Client: How can a nanobody cover a patch of greasy methionine and isoleucine side chains while also accommodating the charged and polar groups around it? That is the problem posed by this site on an HPr family phosphocarrier protein from Domibacillus.

The target is: MTMLQKQIVVGLDPGLESRAASHFVQKASSFSSDILLIKNEKKVAAKSIMGIMASAIRQGDNVTLITNGQDEEKAIHVLGGILTSGFDK

The starting nanobody is: QVQLQESGGGLVQAGGSLRLSCAASGYTYGIYIMGWYRQAPGKEREFVAAIERDGTPAYADSVKGRFTISRDNAKNTVYLQMNSLKPEDTAVYYCAASRDGWKVTTYWGQGTQVTVSS

This is the structural model for those sequences.
């Protein structure tokens, strides 16, 4: 099974807090792929709002984004972009 | 299969307090995080608070300083102490629990009504 990973310095200000965390999880949930974030060796399922809130991912953090599934390429591109540059407006 | 049973909801005046409890039973191995969501009529379900097995809490901004989440790992139970309640806190409160891993498996309780009168 092929999977993709990308190392990201979080550019999203101030990070995955509150509303931004909720929107990120909603977007992650739109993909069929399994999606994992790793911060400081701690694994967090990107589709879990409780997990994402507890991870305390902030602007400037180094994270690894991993996607595994049928739409893994689209998932890593879209979610990586959000983490790097924020949500499109 | 994990079953979540909430208790402690009810009717309270603004400024009052309630303590919600949620006990997990069944196959609880691998549950690393438990927490609370709420849903008011006509609104989307929203995150309230969560606590990891190691006791690390997280809160929604709207409840920080007023709500406290805690857990008893021996009982697989989480508690939500809700102080300084406002009418805006009126909602059905749902307990949730998640396993660690690639696939997100989230278990939900049936919900408990919290009503805060003005």
């Amino acid at each position: 099974m092929t999977m993709l990973q990308k190392q990201i310095v979080v550019g999203l200000d101030p990070g995955l807090e509150s509303r931004a965390a909720s929107h990120f999880v909603q977007k992650a949930s739109s993909f069929s792929s399994d999606i994992l974030l790793i911060k400081n060796e701690k694994k967090v399922a990107a589709k879990s709002i409780m997990g994402i809130m507890a991870s305390a991912i902030r602007q400037g953090d180094n994270v690894t984004l991993i996607t595994n599934g049928q739409d893994e390429e689209k998932a890593i591109h879209v979610l990586g972009g959000i983490l790097t540059s924020g949500f499109d407006k | 299969q994990v079953q979540l049973q909430e208790s402690g909801g009810g009717l309270v005046q603004a400024g009052g307090s309630l303590r919600l409890s949620c006990a997990a039973s069944g196959y609880t191995y691998g549950i690393y995080i438990m927490g609370w969501y709420r849903q008011a009529p006509g609104k989307e379900r929203e995150f309230v608070a969560a606590i990891e097995r190691d006791g690390t809490p997280a809160y929604a901004d709207s409840v920080k300083g007023r709500f406290t989440i805690s857990r008893d790992n021996a009982k697989n139970t989480v508690y939500l102490q809700m102080n300084s309640l406002k009418p805006e806190d009126t909602a059905v409160y749902y307990c949730a629990a998640s396993r660690d891993g690639w696939k997100v498996t989230t278990y939900w309780g049936q919900g408990t009504q919290v009503t805060v009168s003005s």

Consultant: It has to balance shape against the cost of stripping water from polar groups. Every structure and outcome we discuss is computed, not measured. Numbering runs sequentially along each chain, without an antibody scheme, and each mutant is compared with the baseline, the best design so far.

Client: The starting nanobody has no reliable placement on the target, so no contacts can be assigned. What does G35→M in its CDR1 do?

Consultant: The mutant ranks lower. It has no settled pose either, so contacts cannot explain why.

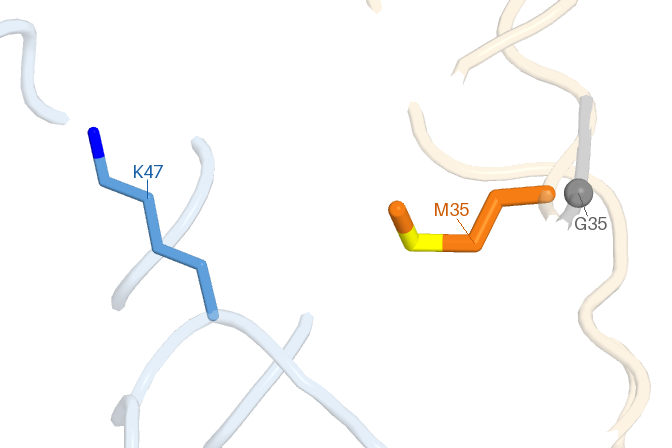
G35→M near target K47, with the old binder laid onto the new pose, the old side chain gray, the new one orange and the target's residues blue. The close-ups each come from a single predicted structure, whose polar contacts are dashed; the text goes by what most predictions agree on, which may be fewer bonds.

Client: And Y59→R, in CDR2?

Consultant: It ranks about the same and remains unplaced. The starting design stays as the baseline.

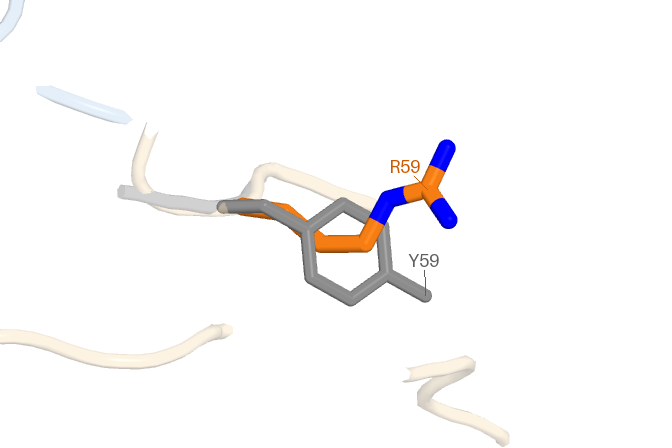
Y59→R, with no target residue near enough to draw.

Client: What about Y32→I, Y59→L and G101→D, one in each CDR?

Consultant: The calculation disfavors the combination. With no dependable pose, the cause is unclear.

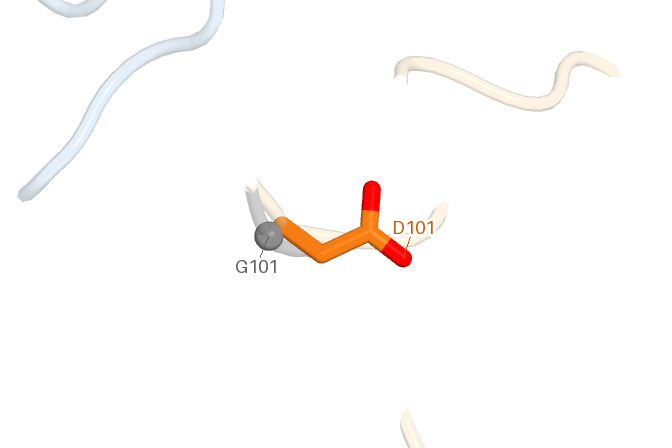
G101→D, with no target residue within drawing range.

Client: How does T56→Q in CDR2 fare?

Consultant: It ranks higher and is carried forward. The nanobody now has a pose definite enough to read, although Q56 makes no consistent target contact in it, leaving the gain unexplained.

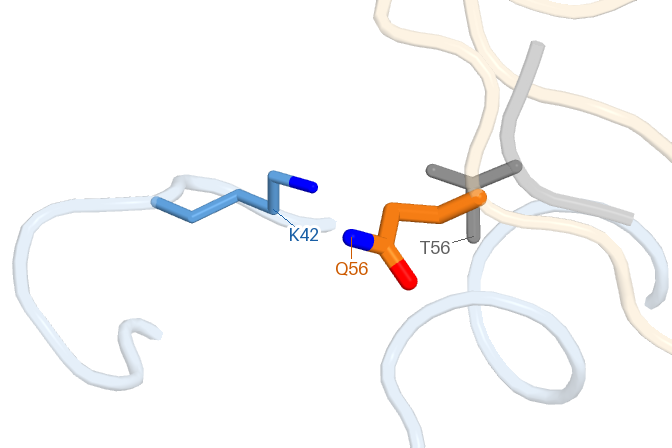
T56→Q beside target K42.

Client: In that pose, A96 of CDR3 rests against target M50. What happens with A96→Q?

Consultant: By the model, this mutant is far less likely to bind, and its placement becomes uncertain. A longer, polar side chain probably fits poorly where a methyl group meets the methionine.

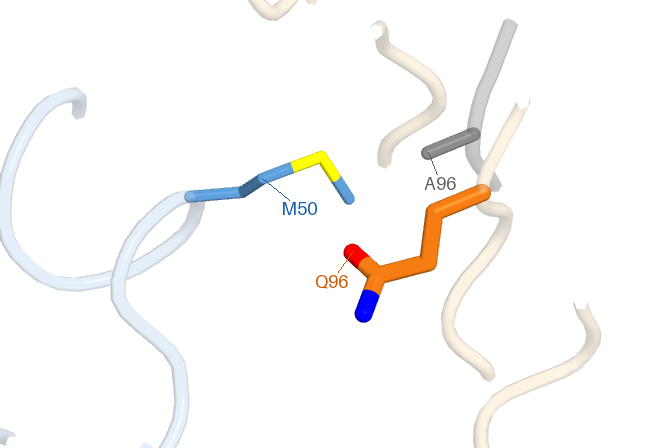
A96→Q beside target M50.

Client: Binder G35 just grazes the same M50. What about G35→N?

Consultant: It ranks far lower and loses the defined pose. Glycine may leave room for the target's methionine that even asparagine would take away.

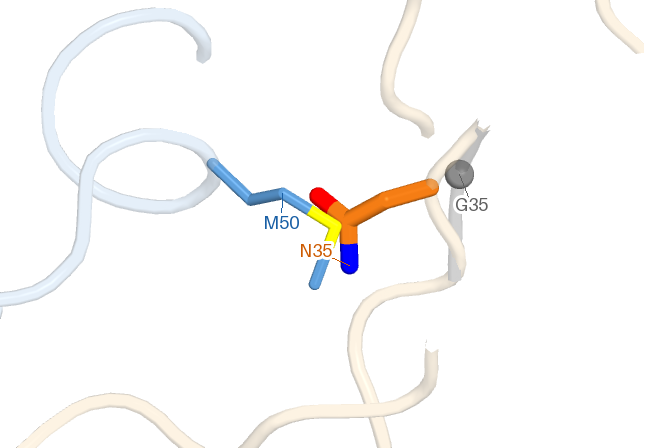
G35→N near target M50, with the mutant laid onto the earlier design's pose.

Client: Suppose Y32→L comes with Y59→G. Binder Y32 lightly touches target S48 and G51, and Y59 brushes target M53.

Consultant: The pair is expected to reduce affinity greatly, and no clear pose remains. Either tyrosine might support its loop, but their effects cannot be separated.

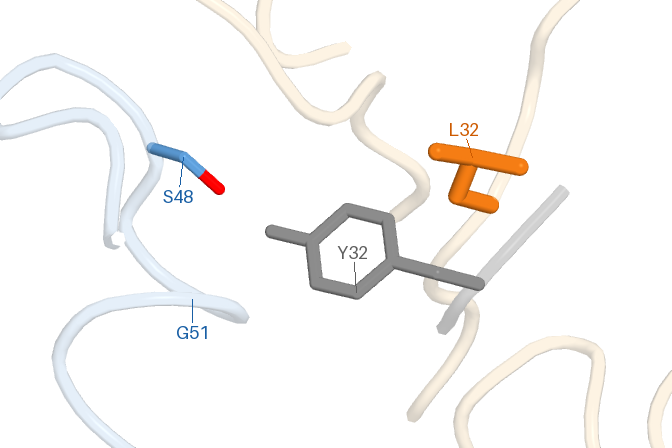
Y32→L with target S48 and G51.

Client: What does G35→W do at that glancing contact with target M50?

Consultant: It is strongly disfavored, with no reliable placement. Methionine, asparagine and tryptophan differ in chemistry yet all do worse than glycine, which suggests a lack of space.

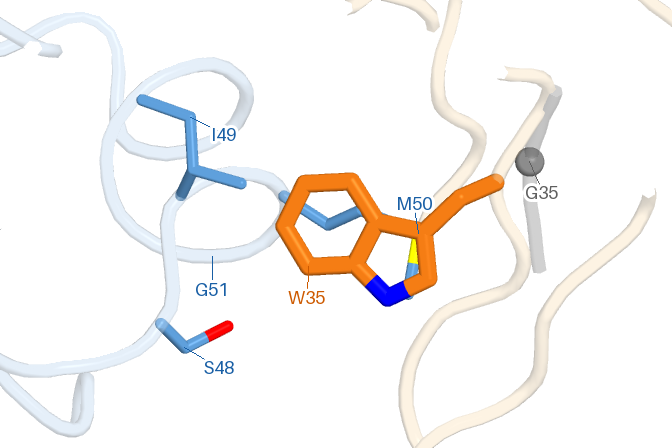
G35→W among target S48, I49, M50 and G51, with the mutant laid onto the earlier design's pose.

Client: Take Y59→V with S98→T in CDR3. The old residues only skim target M53 and M50, respectively.

Consultant: That mutant ranks lower, and its pose is uncertain. Both new side chains branch near the backbone, which might strain the loops, though neither is isolated here.

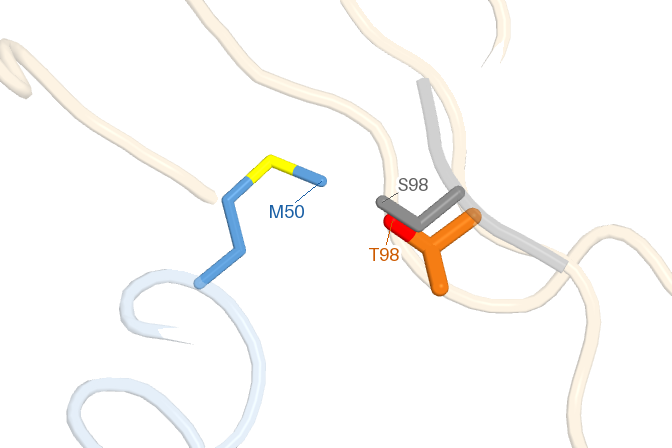
S98→T beside target M50.

Client: In CDR2, P57 has no lasting target contact, while A58 lies against target M53 and A54. What of P57→T with A58→G?

Consultant: The model makes this mutant far more likely to bind, and both substitutions join the baseline. T57 and G58 each touch target M53 and A54 only lightly, so extra packing is an unlikely explanation. Perhaps a freer backbone lets the loop settle against the helix, but the credit belongs to the pair.

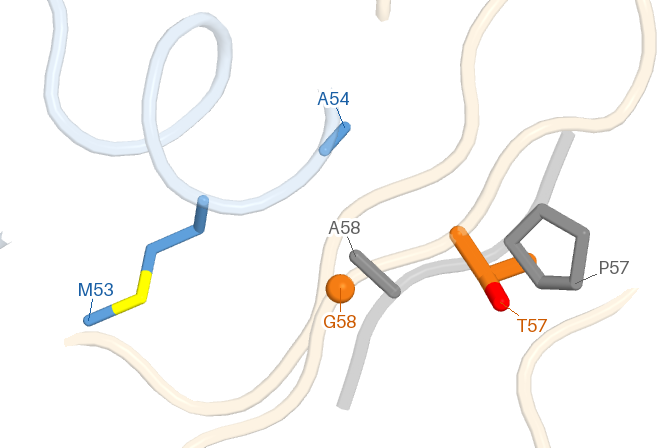
A58→G and P57→T with target M53 and A54.

Client: Consider E52→F, Y59→T and W102→H. Binder E52 forms a salt bridge with target K42 and contacts A54, and Y59 now has no steady partner. W102 in CDR3 covers target M3, D34, I35, L36, I66 and N68.

Consultant: Together they are predicted to be very harmful, leaving no trustworthy pose. Removing the charge pair or shrinking the broad tryptophan ring could contribute, but the blame cannot be divided.

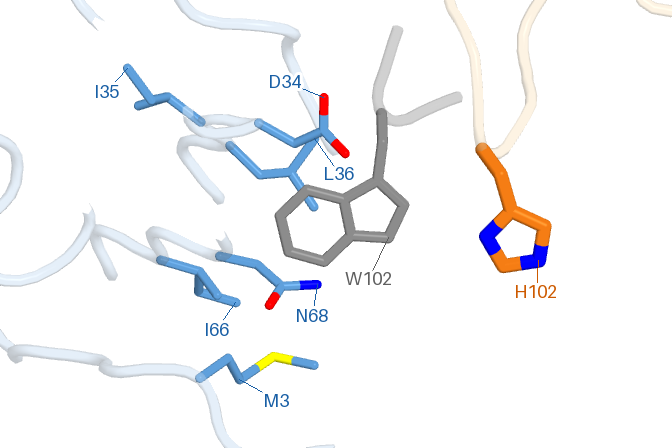
W102→H with target M3, D34, I35, L36, I66 and N68, the mutant laid onto the earlier design's pose.

Client: What about E52→Y, S98→E and K103→R? Binder E52 has those same contacts, S98 grazes target M50, and K103 lies against target D34 in a salt bridge.

Consultant: The set is expected to enhance affinity, and all three are kept. Y52 packs against target K42, G51 and A54 and hydrogen-bonds to the G51 backbone. E98 hydrogen-bonds to target S48 and leans on M50, while R103 preserves the packing and salt bridge with D34. The new contacts plausibly outweigh losing both the K42 salt bridge and binder W102's contact with target I35, though no single substitution can claim the gain.

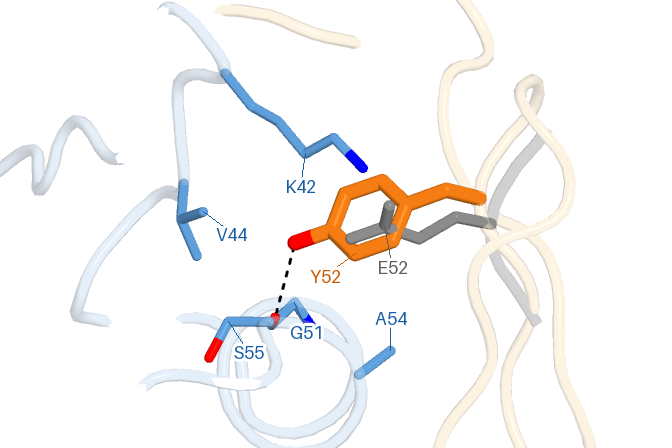
E52→Y with target K42, V44, G51, A54 and S55.

Client: Binder W102 still covers target M3, D34, L36, I66 and N68. What does W102→M do alone?

Consultant: It is predicted to be harmless but no better, so tryptophan stays. Methionine contacts target D34, I35, L36 and I66, giving up M3 and N68. A flexible hydrophobic chain apparently covers enough of these strands.

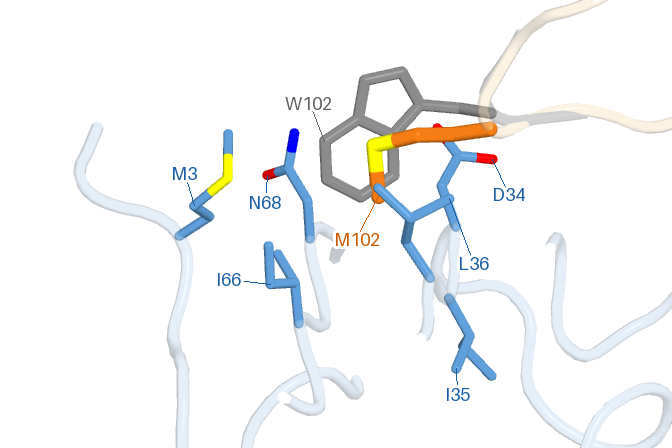
W102→M with target M3, D34, I35, L36, I66 and N68.

Client: How about I33→S, G35→L and G101→L? Binder I33 presses on target M50, G35 grazes it, and G101 brushes target L36 and A45.

Consultant: This mutant ranks far lower and cannot be placed reliably. Crowding at position 35 would match the earlier mutants, although the other substitutions may also matter.

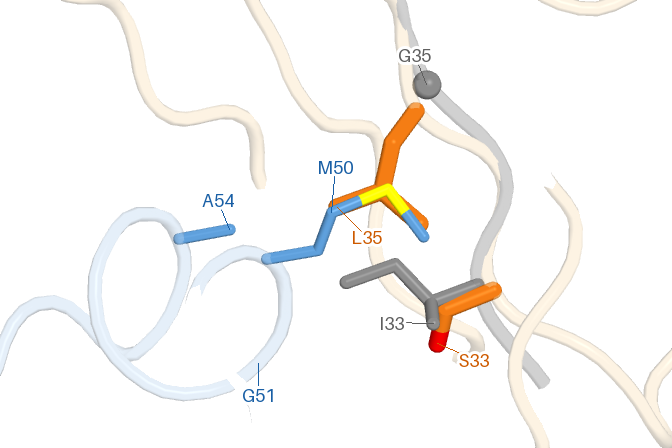
I33→S and G35→L near target M50, G51 and A54, with the mutant laid onto the earlier design's pose.

Client: And I33→D with G101→W, starting from those same contacts with target M50, L36 and A45?

Consultant: The calculation strongly disfavors them, and the pose is again unresolved. Burying a carboxylate against methionine is probably costly, but the bulky tryptophan could be responsible too.

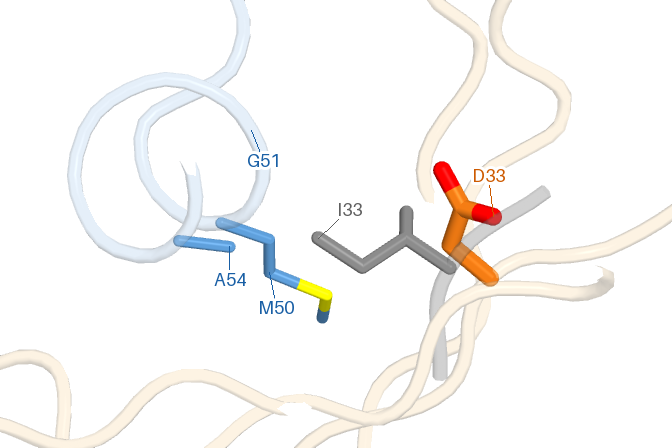
I33→D with target M50, G51 and A54.

Client: Binder G58 makes only slight contact with target M53 and A54. What follows from G58→D?

Consultant: A large drop in predicted affinity, with no settled pose. Aspartate adds bulk and charge beside a nonpolar stretch of helix and restricts the backbone, any of which might disturb the fit.

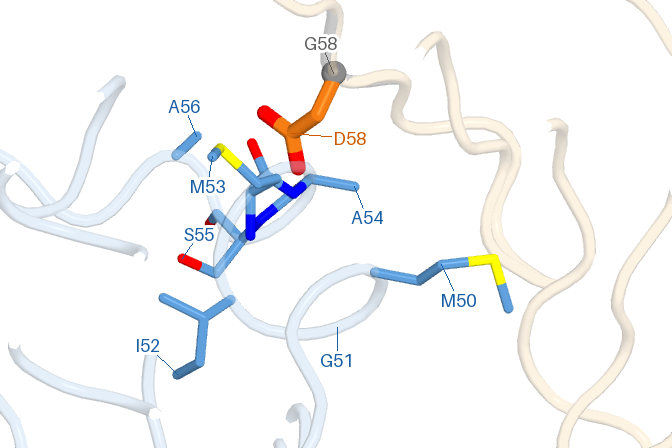
G58→D beside target residues M50 through A56, with the mutant laid onto the earlier design's pose.

Client: What if G58→L, by that helix, accompanies W102→Y, over the target strands around L36?

Consultant: That mutant is much less likely to bind, by the model, and lacks a clear placement. This fits a need for smallness or flexibility at position 58, though the tyrosine's share is unknown.

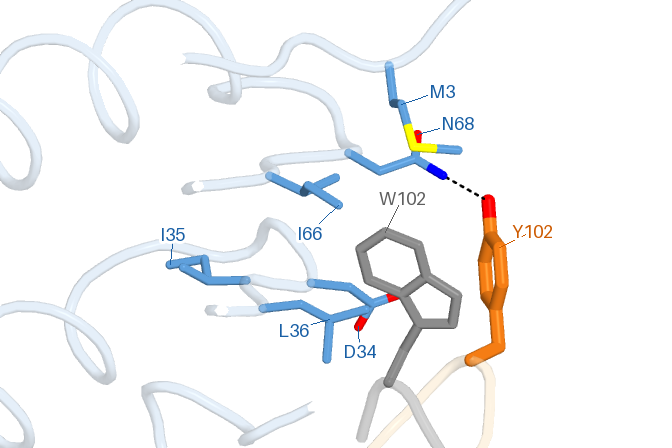
W102→Y with target M3, D34, I35, L36, I66 and N68.

Client: What does G101→P do, where the binder's glycine brushes target L36 and A45?

Consultant: It is predicted to be helpful and is kept. P101 nestles against target L36, K43 and A45. Binder W102 regains target I35, while binder V104 loses its contacts with target K47 and S48. Proline probably supplies a compact nonpolar surface and steadies the loop.

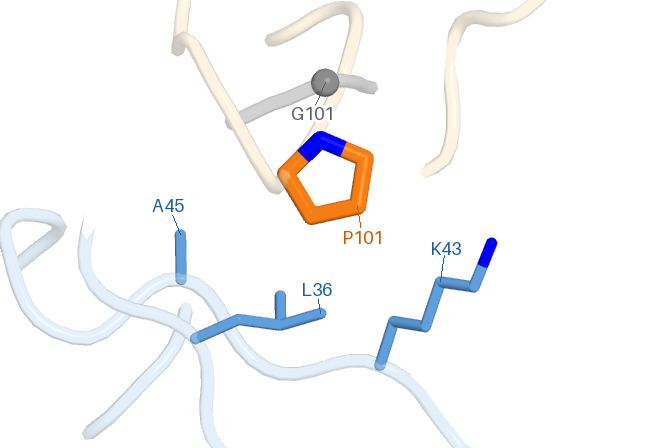
G101→P with target L36, K43 and A45.

Client: Which design comes out best overall?

Consultant: The one carrying E52→Y, T56→Q, P57→T, A58→G, S98→E, G101→P and K103→R. It ranks far higher than the start, and its interface is predicted with confidence.

Its sequence is: QVQLQESGGGLVQAGGSLRLSCAASGYTYGIYIMGWYRQAPGKEREFVAAIYRDGQTGYADSVKGRFTISRDNAKNTVYLQMNSLKPEDTAVYYCAAERDPWRVTTYWGQGTQVTVSS

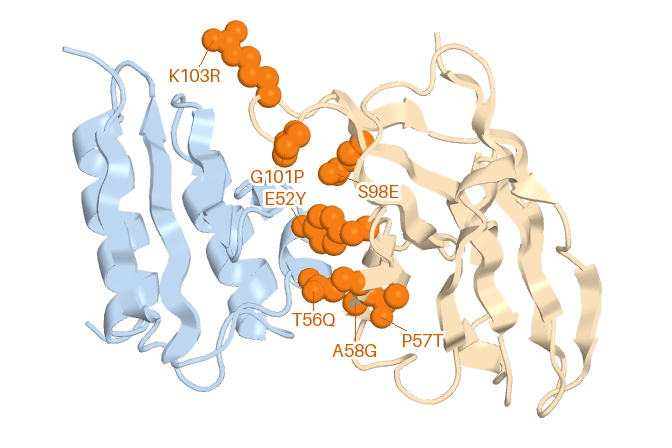
The whole final complex, with the target pale blue, the binder pale orange and side chains that differ from the start as orange spheres.

Client: So what does this target want from a binder?

Consultant: The predictions favor a nonpolar pocket around target M50, formed by binder I33, A50 and A96 with framework Y37 and F47. Those two aromatic residues also meet target I49, and F47 reaches M53. Small residues are preferred nearby: glycine at 35, alanine at 96, and glycine at 58 together with threonine at 57.

On the target strands around L36, they favor a compact proline at binder position 101 and a sizeable hydrophobic residue at 102, where tryptophan and methionine rank alike.

Polar partners surround these patches in the final model. Binder R103 pairs with target D34, and binder D54 with target K42. Hydrogen bonds join binder Y52 to the target's G51 backbone, binder E98 to target S48, and binder D61 to target S18. Binder Q56 now bonds to the backbone of target A54 and S55. Most of these contacts are not examined singly.

The predictions argue against any added bulk at 35, glutamine at 96 and aspartate at 58. Polar replacements for I33 also look unfavorable, though only in combinations. Above all, they favor leaving room for the target's methionine, lining that space with nonpolar groups, and placing charges where they have a partner.